# Fitting a helical minibinder to a carrier domain

A glutamate stood out in the binding site of the target, a carrier domain-containing protein. It projected from a helix one turn beyond a valine and an alanine, placing a negative charge beside a nonpolar surface. Facing this site was a minibinder of 74 residues.

Target sequence: MSARLRIIAAMKQIAEEQKVKLPPLADDLTLNETGFDSLAFAILVARLEDDLGVDPFTLAEDAVFPHTVGDFIRAYENVPA

Starting binder sequence: MSREEYRELRRFMRGFIHKHLGILIEKTPEEIREGAREIREAIEEVAGYVEEDERFKPLYRRMKIVARILERAA

A model of the two together, with the target as the first chain:
């Protein structure tokens, strides 16, 4: 399963658990607009690190935190194997 | 350090990293400033353990990266 599909599935699962109404998860949707709070995103990145084995946001000292759902997904897709 | 102490410190450091990445999503100025202060305090708290045990260097570096991200966003 692709990283994109796994990340979208994780977001939907956590939204159900946290009772968040998700808009369509288009690439242009900003992370602020998902309806997730800081706790939900902390759970998401923790779960993705456990499932995918990587935290792309802390790999480099000059990393830039993503603004959109698309950028968030691409951060995981671009991690070298 | 004992196996239990290792696991406990690892969980502590990971918890700060994940929590503070989550703060970036909401991005209120107050939360960002508090988060930066909190993780910098945690970095100071664990520094001695990292000097004694190099296994924690990767997590220590990650904590510093998150702190810098929050400080730039504030």
């Amino acid at each position: 399963m692709s990283a994109r599909l796994r990340i979208i599935a994780a977001m939907k699962q956590i939204a159900e658990e946290q009772k968040v109404k998700l808009p369509p998860l288009a690439d242009d949707l900003t992370l602020n607009e998902t309806g997730f709070d800081s706790l939900a995103f902390a759970i998401l990145v923790a779960r993705l690190e456990d499932d995918l084995g990587v935290d792309p946001f802390t790999l480099a000292e000059d990393a830039v935190f993503p603004h959109t759902v698309g950028d968030f997904i691409r951060a995981y897709e671009n991690v070298p194997a | 350090m004992s196996r239990e102490e290792y696991r406990e410190l690892r969980r502590f450091m990971r918890g700060f990293i994940h929590k503070h990445l989550g703060i970036l999503i909401e991005k209120t100025p107050e939360e960002i400033r508090e988060g930066a202060r909190e993780i910098r305090e945690a970095i100071e708290e664990v520094a001695g353990y990292v000097e004694e045990d190099e296994r924690f260097k990767p997590l220590y570096r990650r904590m510093k990266i998150v702190a810098r991200i929050l400080e730039r966003a504030a």

All structures and binding effects here were predicted by computation, and experiments might show something different.

In the starting design, the binder's first helix brought R14 and H18 to that glutamate, target E49, and laid L21, L24 and I25 against a patch rich in phenylalanine. Binder E26, in the following loop, met target D37 and S38. The binder's third helix presented R62, I65, R68 and R72 to the target loop that carried D55, T58, E61 and A63. Each candidate was compared with its parent, the best design up to that point.

## The face of the first helix

The first candidate carried I25→F, and predicted binding was greatly reduced. Binder I25, at the end of the first helix, had nestled among target L31, F41 and F65. With phenylalanine there, the binder could not be placed reliably. Both side chains are hydrophobic, so the likely difficulty was fitting a broad, rigid ring into a space suited to isoleucine.

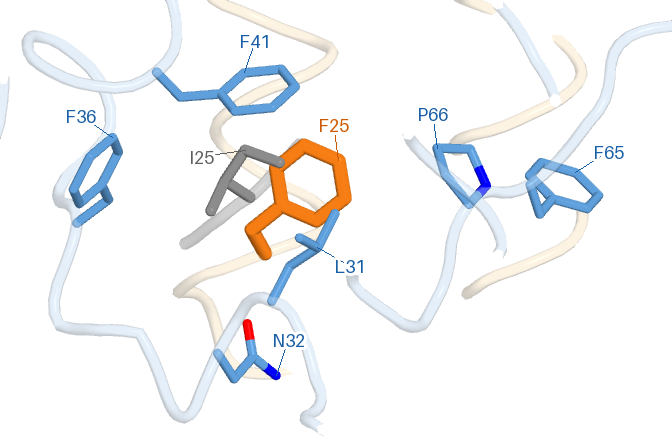
Binder I25→F, with the old side chain in gray, the new one in orange and target residues, including L31, F41 and F65, in blue. Only one of the repeated predictions is pictured each time, with dashes for its possible hydrogen bonds; the text goes by what most predictions agree on, which may be fewer bonds.

The substitution H18→K sharply reduced predicted binding. The binder's histidine had done double duty, resting its ring on target V45 and A46 while hydrogen bonding to E49. Lysine could in principle pair with a glutamate, but no dependable complex emerged, suggesting that a flexible charged chain could not replace the ring.

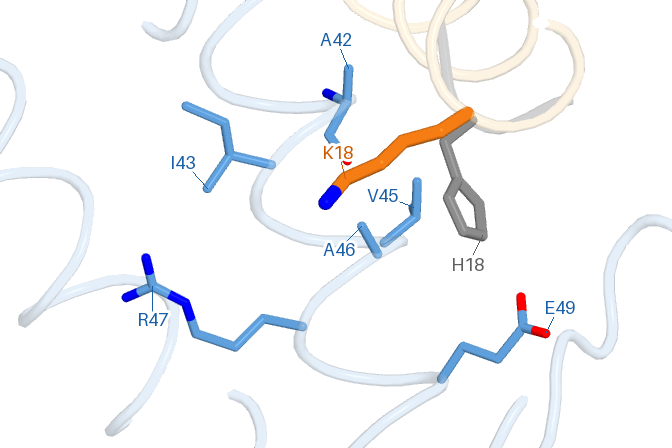
Binder H18→K, overlaid on the parent's pose, near target V45, A46 and E49.

With H18→I, predicted binding was also far lower. Isoleucine offered nonpolar surface for target V45 and A46 but no hydrogen bond donor for E49, which may explain why the binder's position became uncertain. The starting design remained the parent.

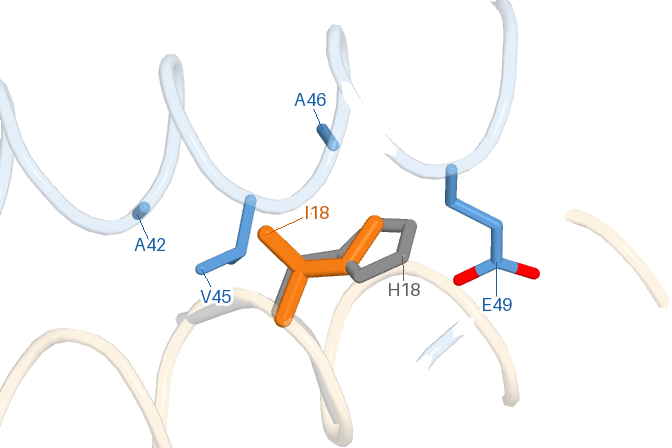
Binder H18→I, overlaid on the parent's pose, with target A42, V45, A46 and E49.

## The backbone of the target loop

In the binder's third helix, I69→Q improved predicted binding. The isoleucine had only grazed target F57, A63 and F65, whereas glutamine hydrogen bonded to the backbone of F57 and A60 and lay against E61. Loops often leave backbone groups unpaired, so an amide probably suited this spot better than a hydrocarbon.

Other contacts shifted too. Binder I17, H20 and L21 gained contact with target T58, F57 and P66, respectively, while binder R62 lost its packing against target D55 and T58, and binder I65 drew away from target E61. This candidate became the parent.

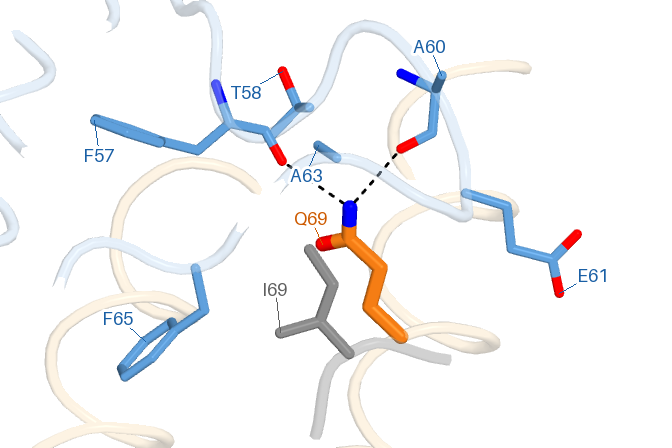
Binder I69→Q beside target F57, A60, E61, A63 and F65.

## Around target E49 and T58

On the new parent, H18→L greatly reduced predicted binding. Leucine favors helices and might have covered target V45 and A46, but it could not keep the hydrogen bond to E49. As with isoleucine, the model gave no trustworthy arrangement.

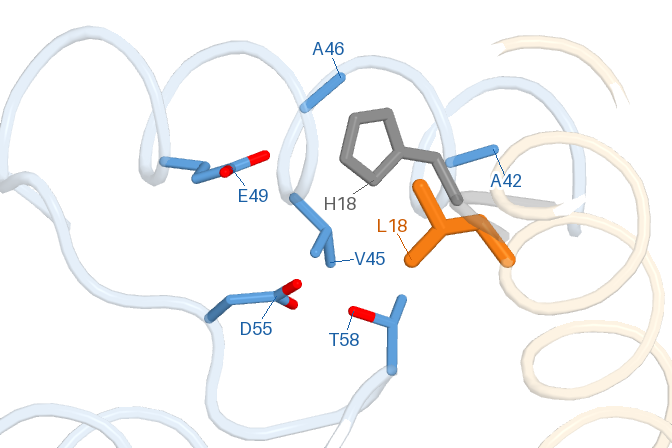
Binder H18→L facing target V45, A46 and E49.

A large reduction in predicted binding followed H18→R. Arginine pairs well with carboxylates such as target E49, yet the binder found no clear placement. Its charged group, like lysine's, may have reached too far for a site where histidine sat close against target V45 and A46.

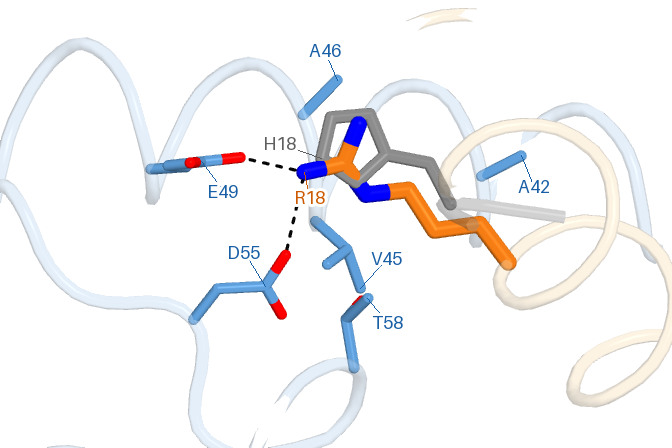
Binder H18→R near target V45, A46, E49 and D55.

The candidate with V66→M, in the third helix, showed strongly reduced predicted binding. Binder V66 had rested against target T58, and the methionine variant lacked a reliable bound structure. The longer side chain possibly crowded a place where helix and loop came close.

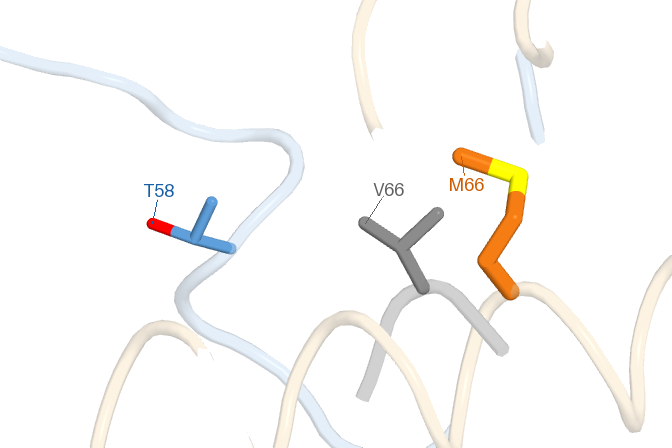
Binder V66→M next to target T58.

One turn earlier in that helix, R62→N reduced predicted binding severely. Binder R62 had formed salt bridges with target E49 and D55 and a hydrogen bond with T58, linking the target's helix and loop. Asparagine is neutral and much shorter, so it presumably could not span these partners, and the docking became uncertain.

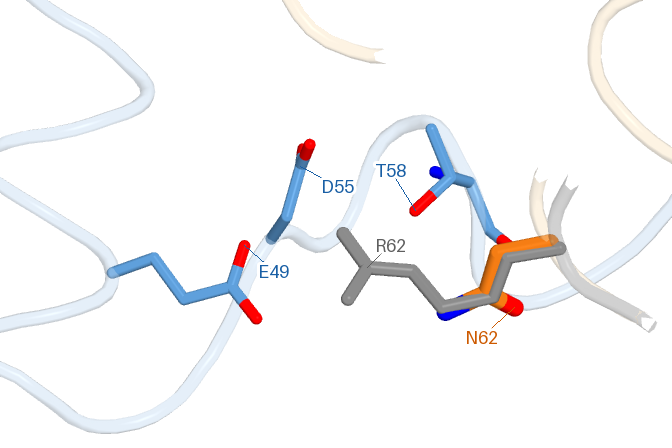
Binder R62→N, overlaid on the parent's pose, with target E49, D55 and T58.

## The acidic patch and its borders

Predicted binding was reduced by R14→E, in the first helix. The parent's R14 had made a salt bridge with target D50, whereas the glutamate kept no lasting contact with the target. Reversing the charge removed an attraction and probably added some repulsion.

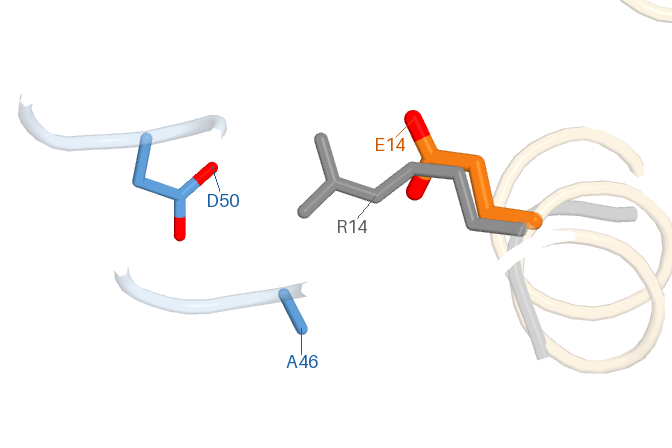
Binder R14→E opposite target A46 and D50.

At the same position, R14→G greatly reduced predicted binding. It too gave up the salt bridge to target D50, but this time the whole complex was poorly defined. Because glycine fared worse than a reversed charge, electrostatics seemed only part of the explanation. Glycine's flexible backbone may also have loosened the helix, which glutamate would have supported.

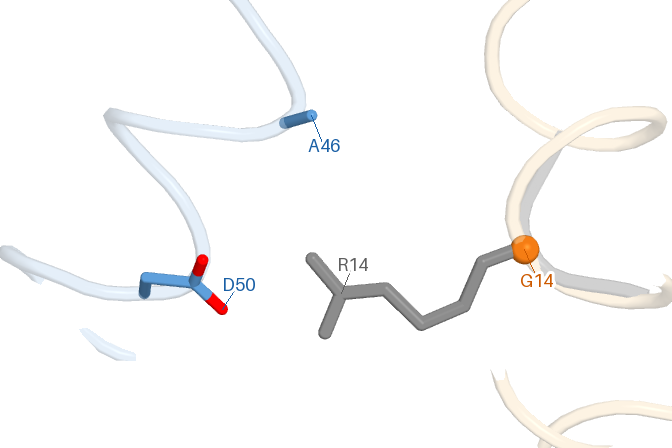
Binder R14→G, overlaid on the parent's pose, with target A46 and D50.

When the third helix carried R62→A, predicted binding was much reduced. A methyl group could replace none of the arginine's polar links to target E49, D55 and T58, and no convincing complex was obtained. Since alanine suits helices well, this result and the asparagine result together pointed to a need for arginine's reach and charge.

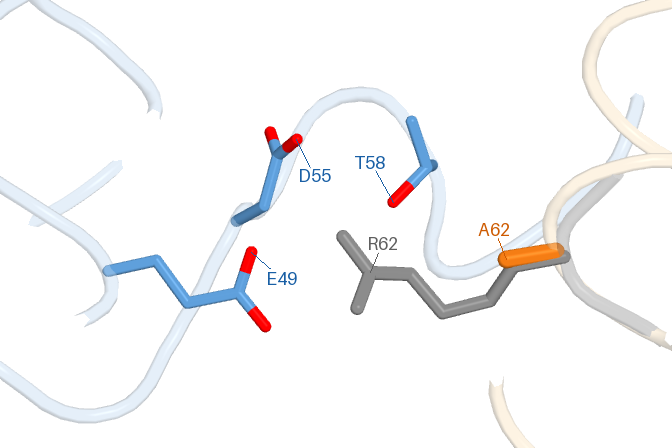
Binder R62→A, overlaid on the parent's pose, near target E49, D55 and T58.

Back in the first helix, H18→Y reduced predicted binding, though less than the other substitutions at this position. Tyrosine retained the contacts with target V45 and A46 and the hydrogen bond to E49, and added packing against A42 and E49. Elsewhere, binder R62 and I65 settled back onto target T58 and E61, but binder I17, H20 and L21 lost their respective contacts with target T58, F57 and P66. A ring bearing a hydrogen bond donor appeared to be suitable chemistry, although this larger one may have nudged the first helix away from the target loop.

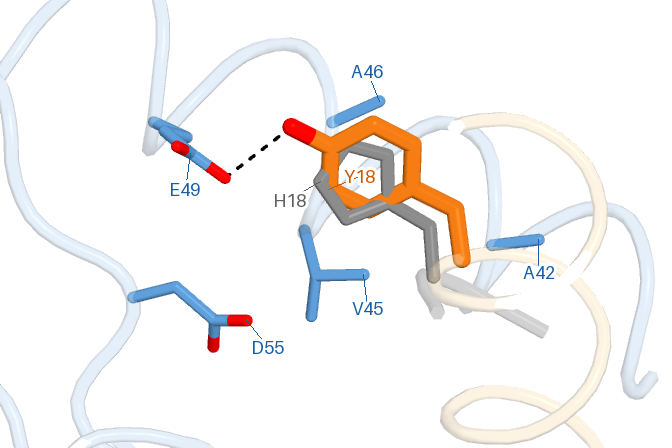
Binder H18→Y against target A42, V45, A46 and E49.

Tried again, now in the parent containing Q69, H18→I reduced predicted binding by a wide margin. The binder's placement was once more doubtful, so the added hydrogen bonds to the target loop apparently could not offset losing the histidine beside target E49.

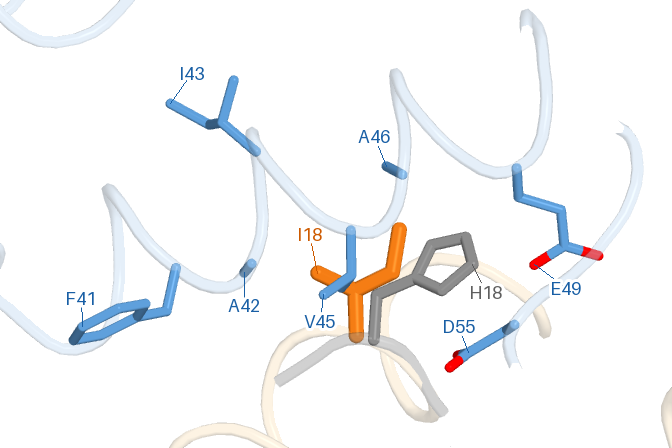
Binder H18→I, overlaid on the parent's pose, near target A42, V45, A46 and E49.

The substitution H18→D left predicted binding greatly reduced. Aspartate had little surface to offer target V45 and A46, and its charge would have faced that of E49. Either drawback could account for the absence of a well-defined complex.

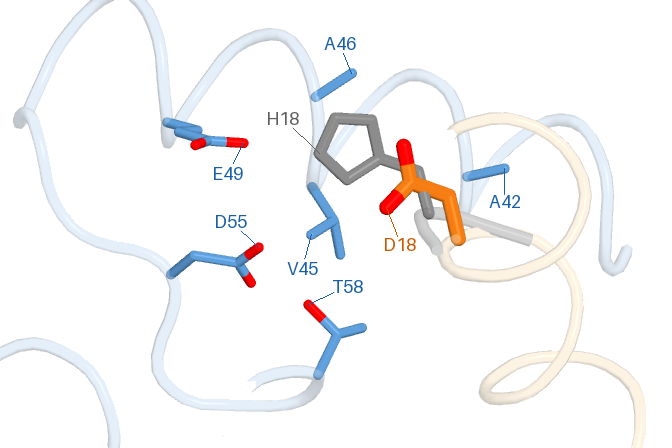
Binder H18→D with target V45, A46, E49 and D55.

In the third helix, I65→N brought a steep reduction in predicted binding. Binder I65 had leaned on target T58 and A60 in the parent, and the variant could not be docked with any certainty. Although an amide had helped one turn away at binder position 69, this position seemed to need nonpolar bulk. The parent still differed from the start only by I69→Q.

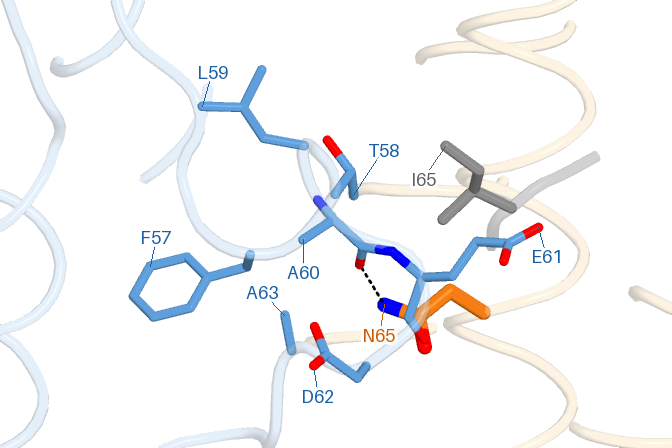
Binder I65→N alongside target T58, A60 and E61.

## The first helix and the loop beyond it

Predicted binding improved with K27→G, in the loop after the binder's first helix. The lysine had held no stable contact with the target, and glycine merely brushed target S38, so direct contacts explained little. Nearby, however, binder E26 gained packing against target N32 and F41, and binder L21 against target V45. Binder I17 lost contact with target T58, and binder H20 and L21 with target F57. Glycine permits backbone angles that other residues resist, and it may have let the loop settle closer. G27 was carried forward with Q69.

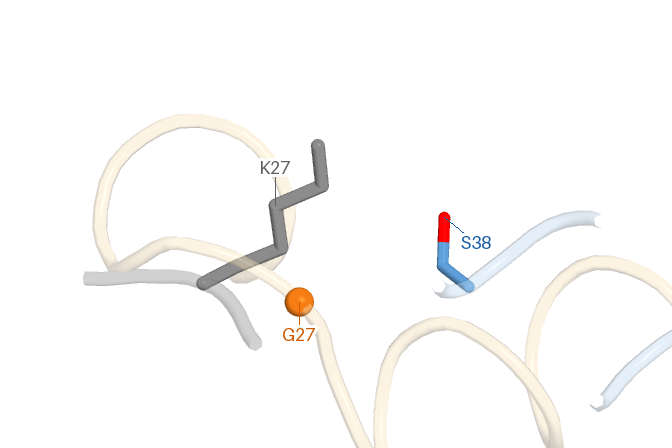
Binder K27→G near target S38.

Repeated on this parent, H18→R again reduced predicted binding heavily. Without the histidine on target V45, A46 and E49, no reliable binding mode appeared. The altered loop had evidently made the site no more accommodating to arginine.

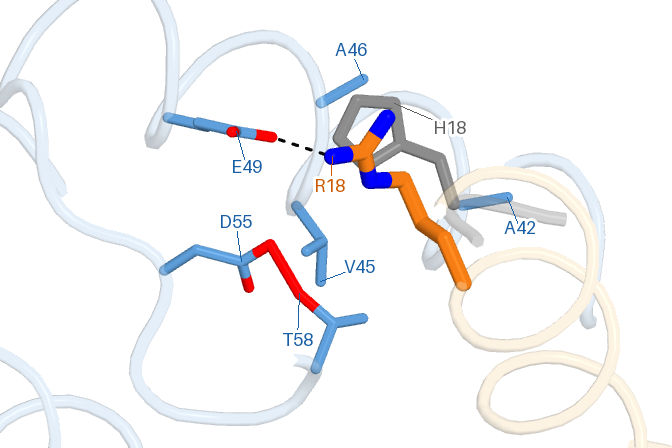
Binder H18→R beside target A42, V45, A46 and E49.

Together, K19→Y and I25→Y in the first helix greatly reduced predicted binding. Binder K19 had only skimmed target A42, while binder I25 had fitted against target L31, F41 and F65. The variant's orientation on the target was unresolved. The earlier phenylalanine result made crowding at position 25 plausible, but the two substitutions were not separated, and neither was kept.

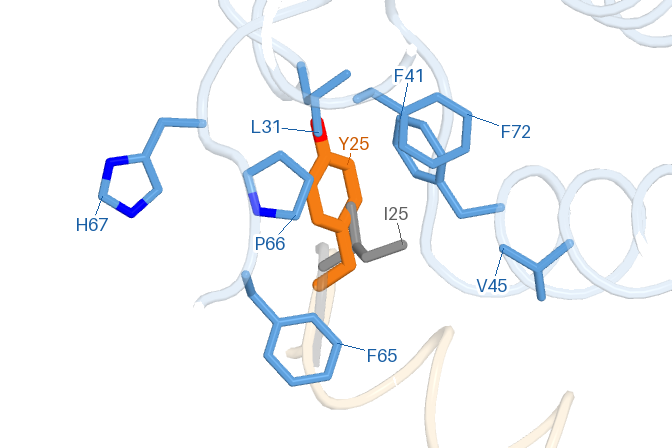
Binder I25→Y, overlaid on the parent's pose, among target L31, F41 and F65.

Together, E26→M in the loop and E31→L in the second helix improved predicted binding. Binder M26 preserved the glutamate's contacts with target N32, D37 and F41 and also reached target L31. Methionine plausibly suited the nonpolar neighbors while removing a negative charge from beside target D37. Binder position 31 made only glancing contact with target S38 before and after, and binder L21 regained target F57. The contacts hinted at a role for M26, but either substitution could have contributed, since each made the binder less negative against an acidic site. Both were retained.

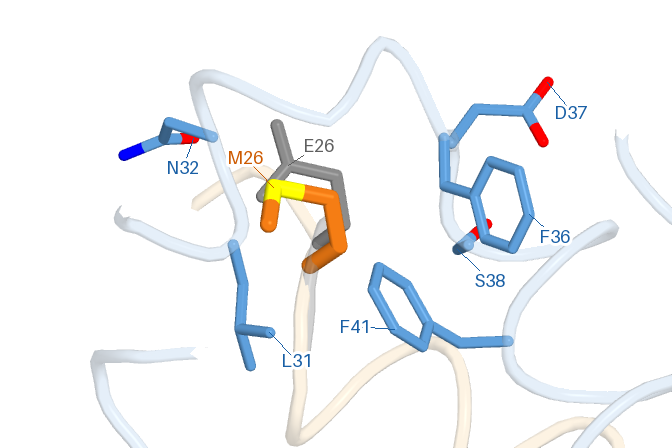
Binder E26→M among target L31, N32, D37 and F41.

## The interface as a whole

The best design combined E26→M, K27→G, E31→L and I69→Q, and its predicted binding was greatly improved over the start, with a confidently modelled interface.

Final binder sequence: MSREEYRELRRFMRGFIHKHLGILIMGTPELIREGAREIREAIEEVAGYVEEDERFKPLYRRMKIVARQLERAA

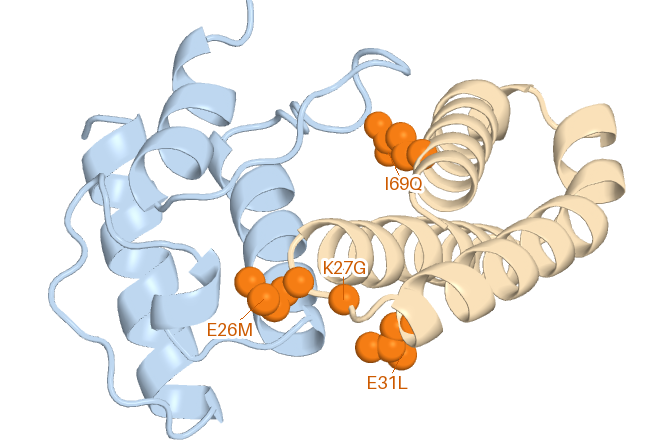
The final complex, with the target in pale blue, the binder in pale orange and the side chains that differ from the start as orange spheres.

Against the target's acidic patch of E49, D50 and D55, the predictions favored arginines at binder positions 14 and 62 and histidine at position 18. That compact ring both covered target V45 and A46 and hydrogen bonded to E49. Tyrosine was a poorer substitute, and the charged and aliphatic replacements were far poorer.

On the nonpolar surface around target F41, F57 and F65, the favored design used binder L21, L24 and I25, followed by M26 and a flexible G27. Along the target loop, it placed nonpolar side chains at binder positions 65 and 66, paired binder R68 with target E61, and offered hydrogen bonds to the backbone from binder Q69 and R72.

The predictions argued against aromatic rings at binder position 25, methionine at 66, asparagine at 65, short neutral side chains at 62, and glutamate or glycine at 14. Overall, they favored long cationic side chains for the target's carboxylates, closely fitted nonpolar ones for its phenylalanines, and hydrogen bonding partners for its exposed loop backbone.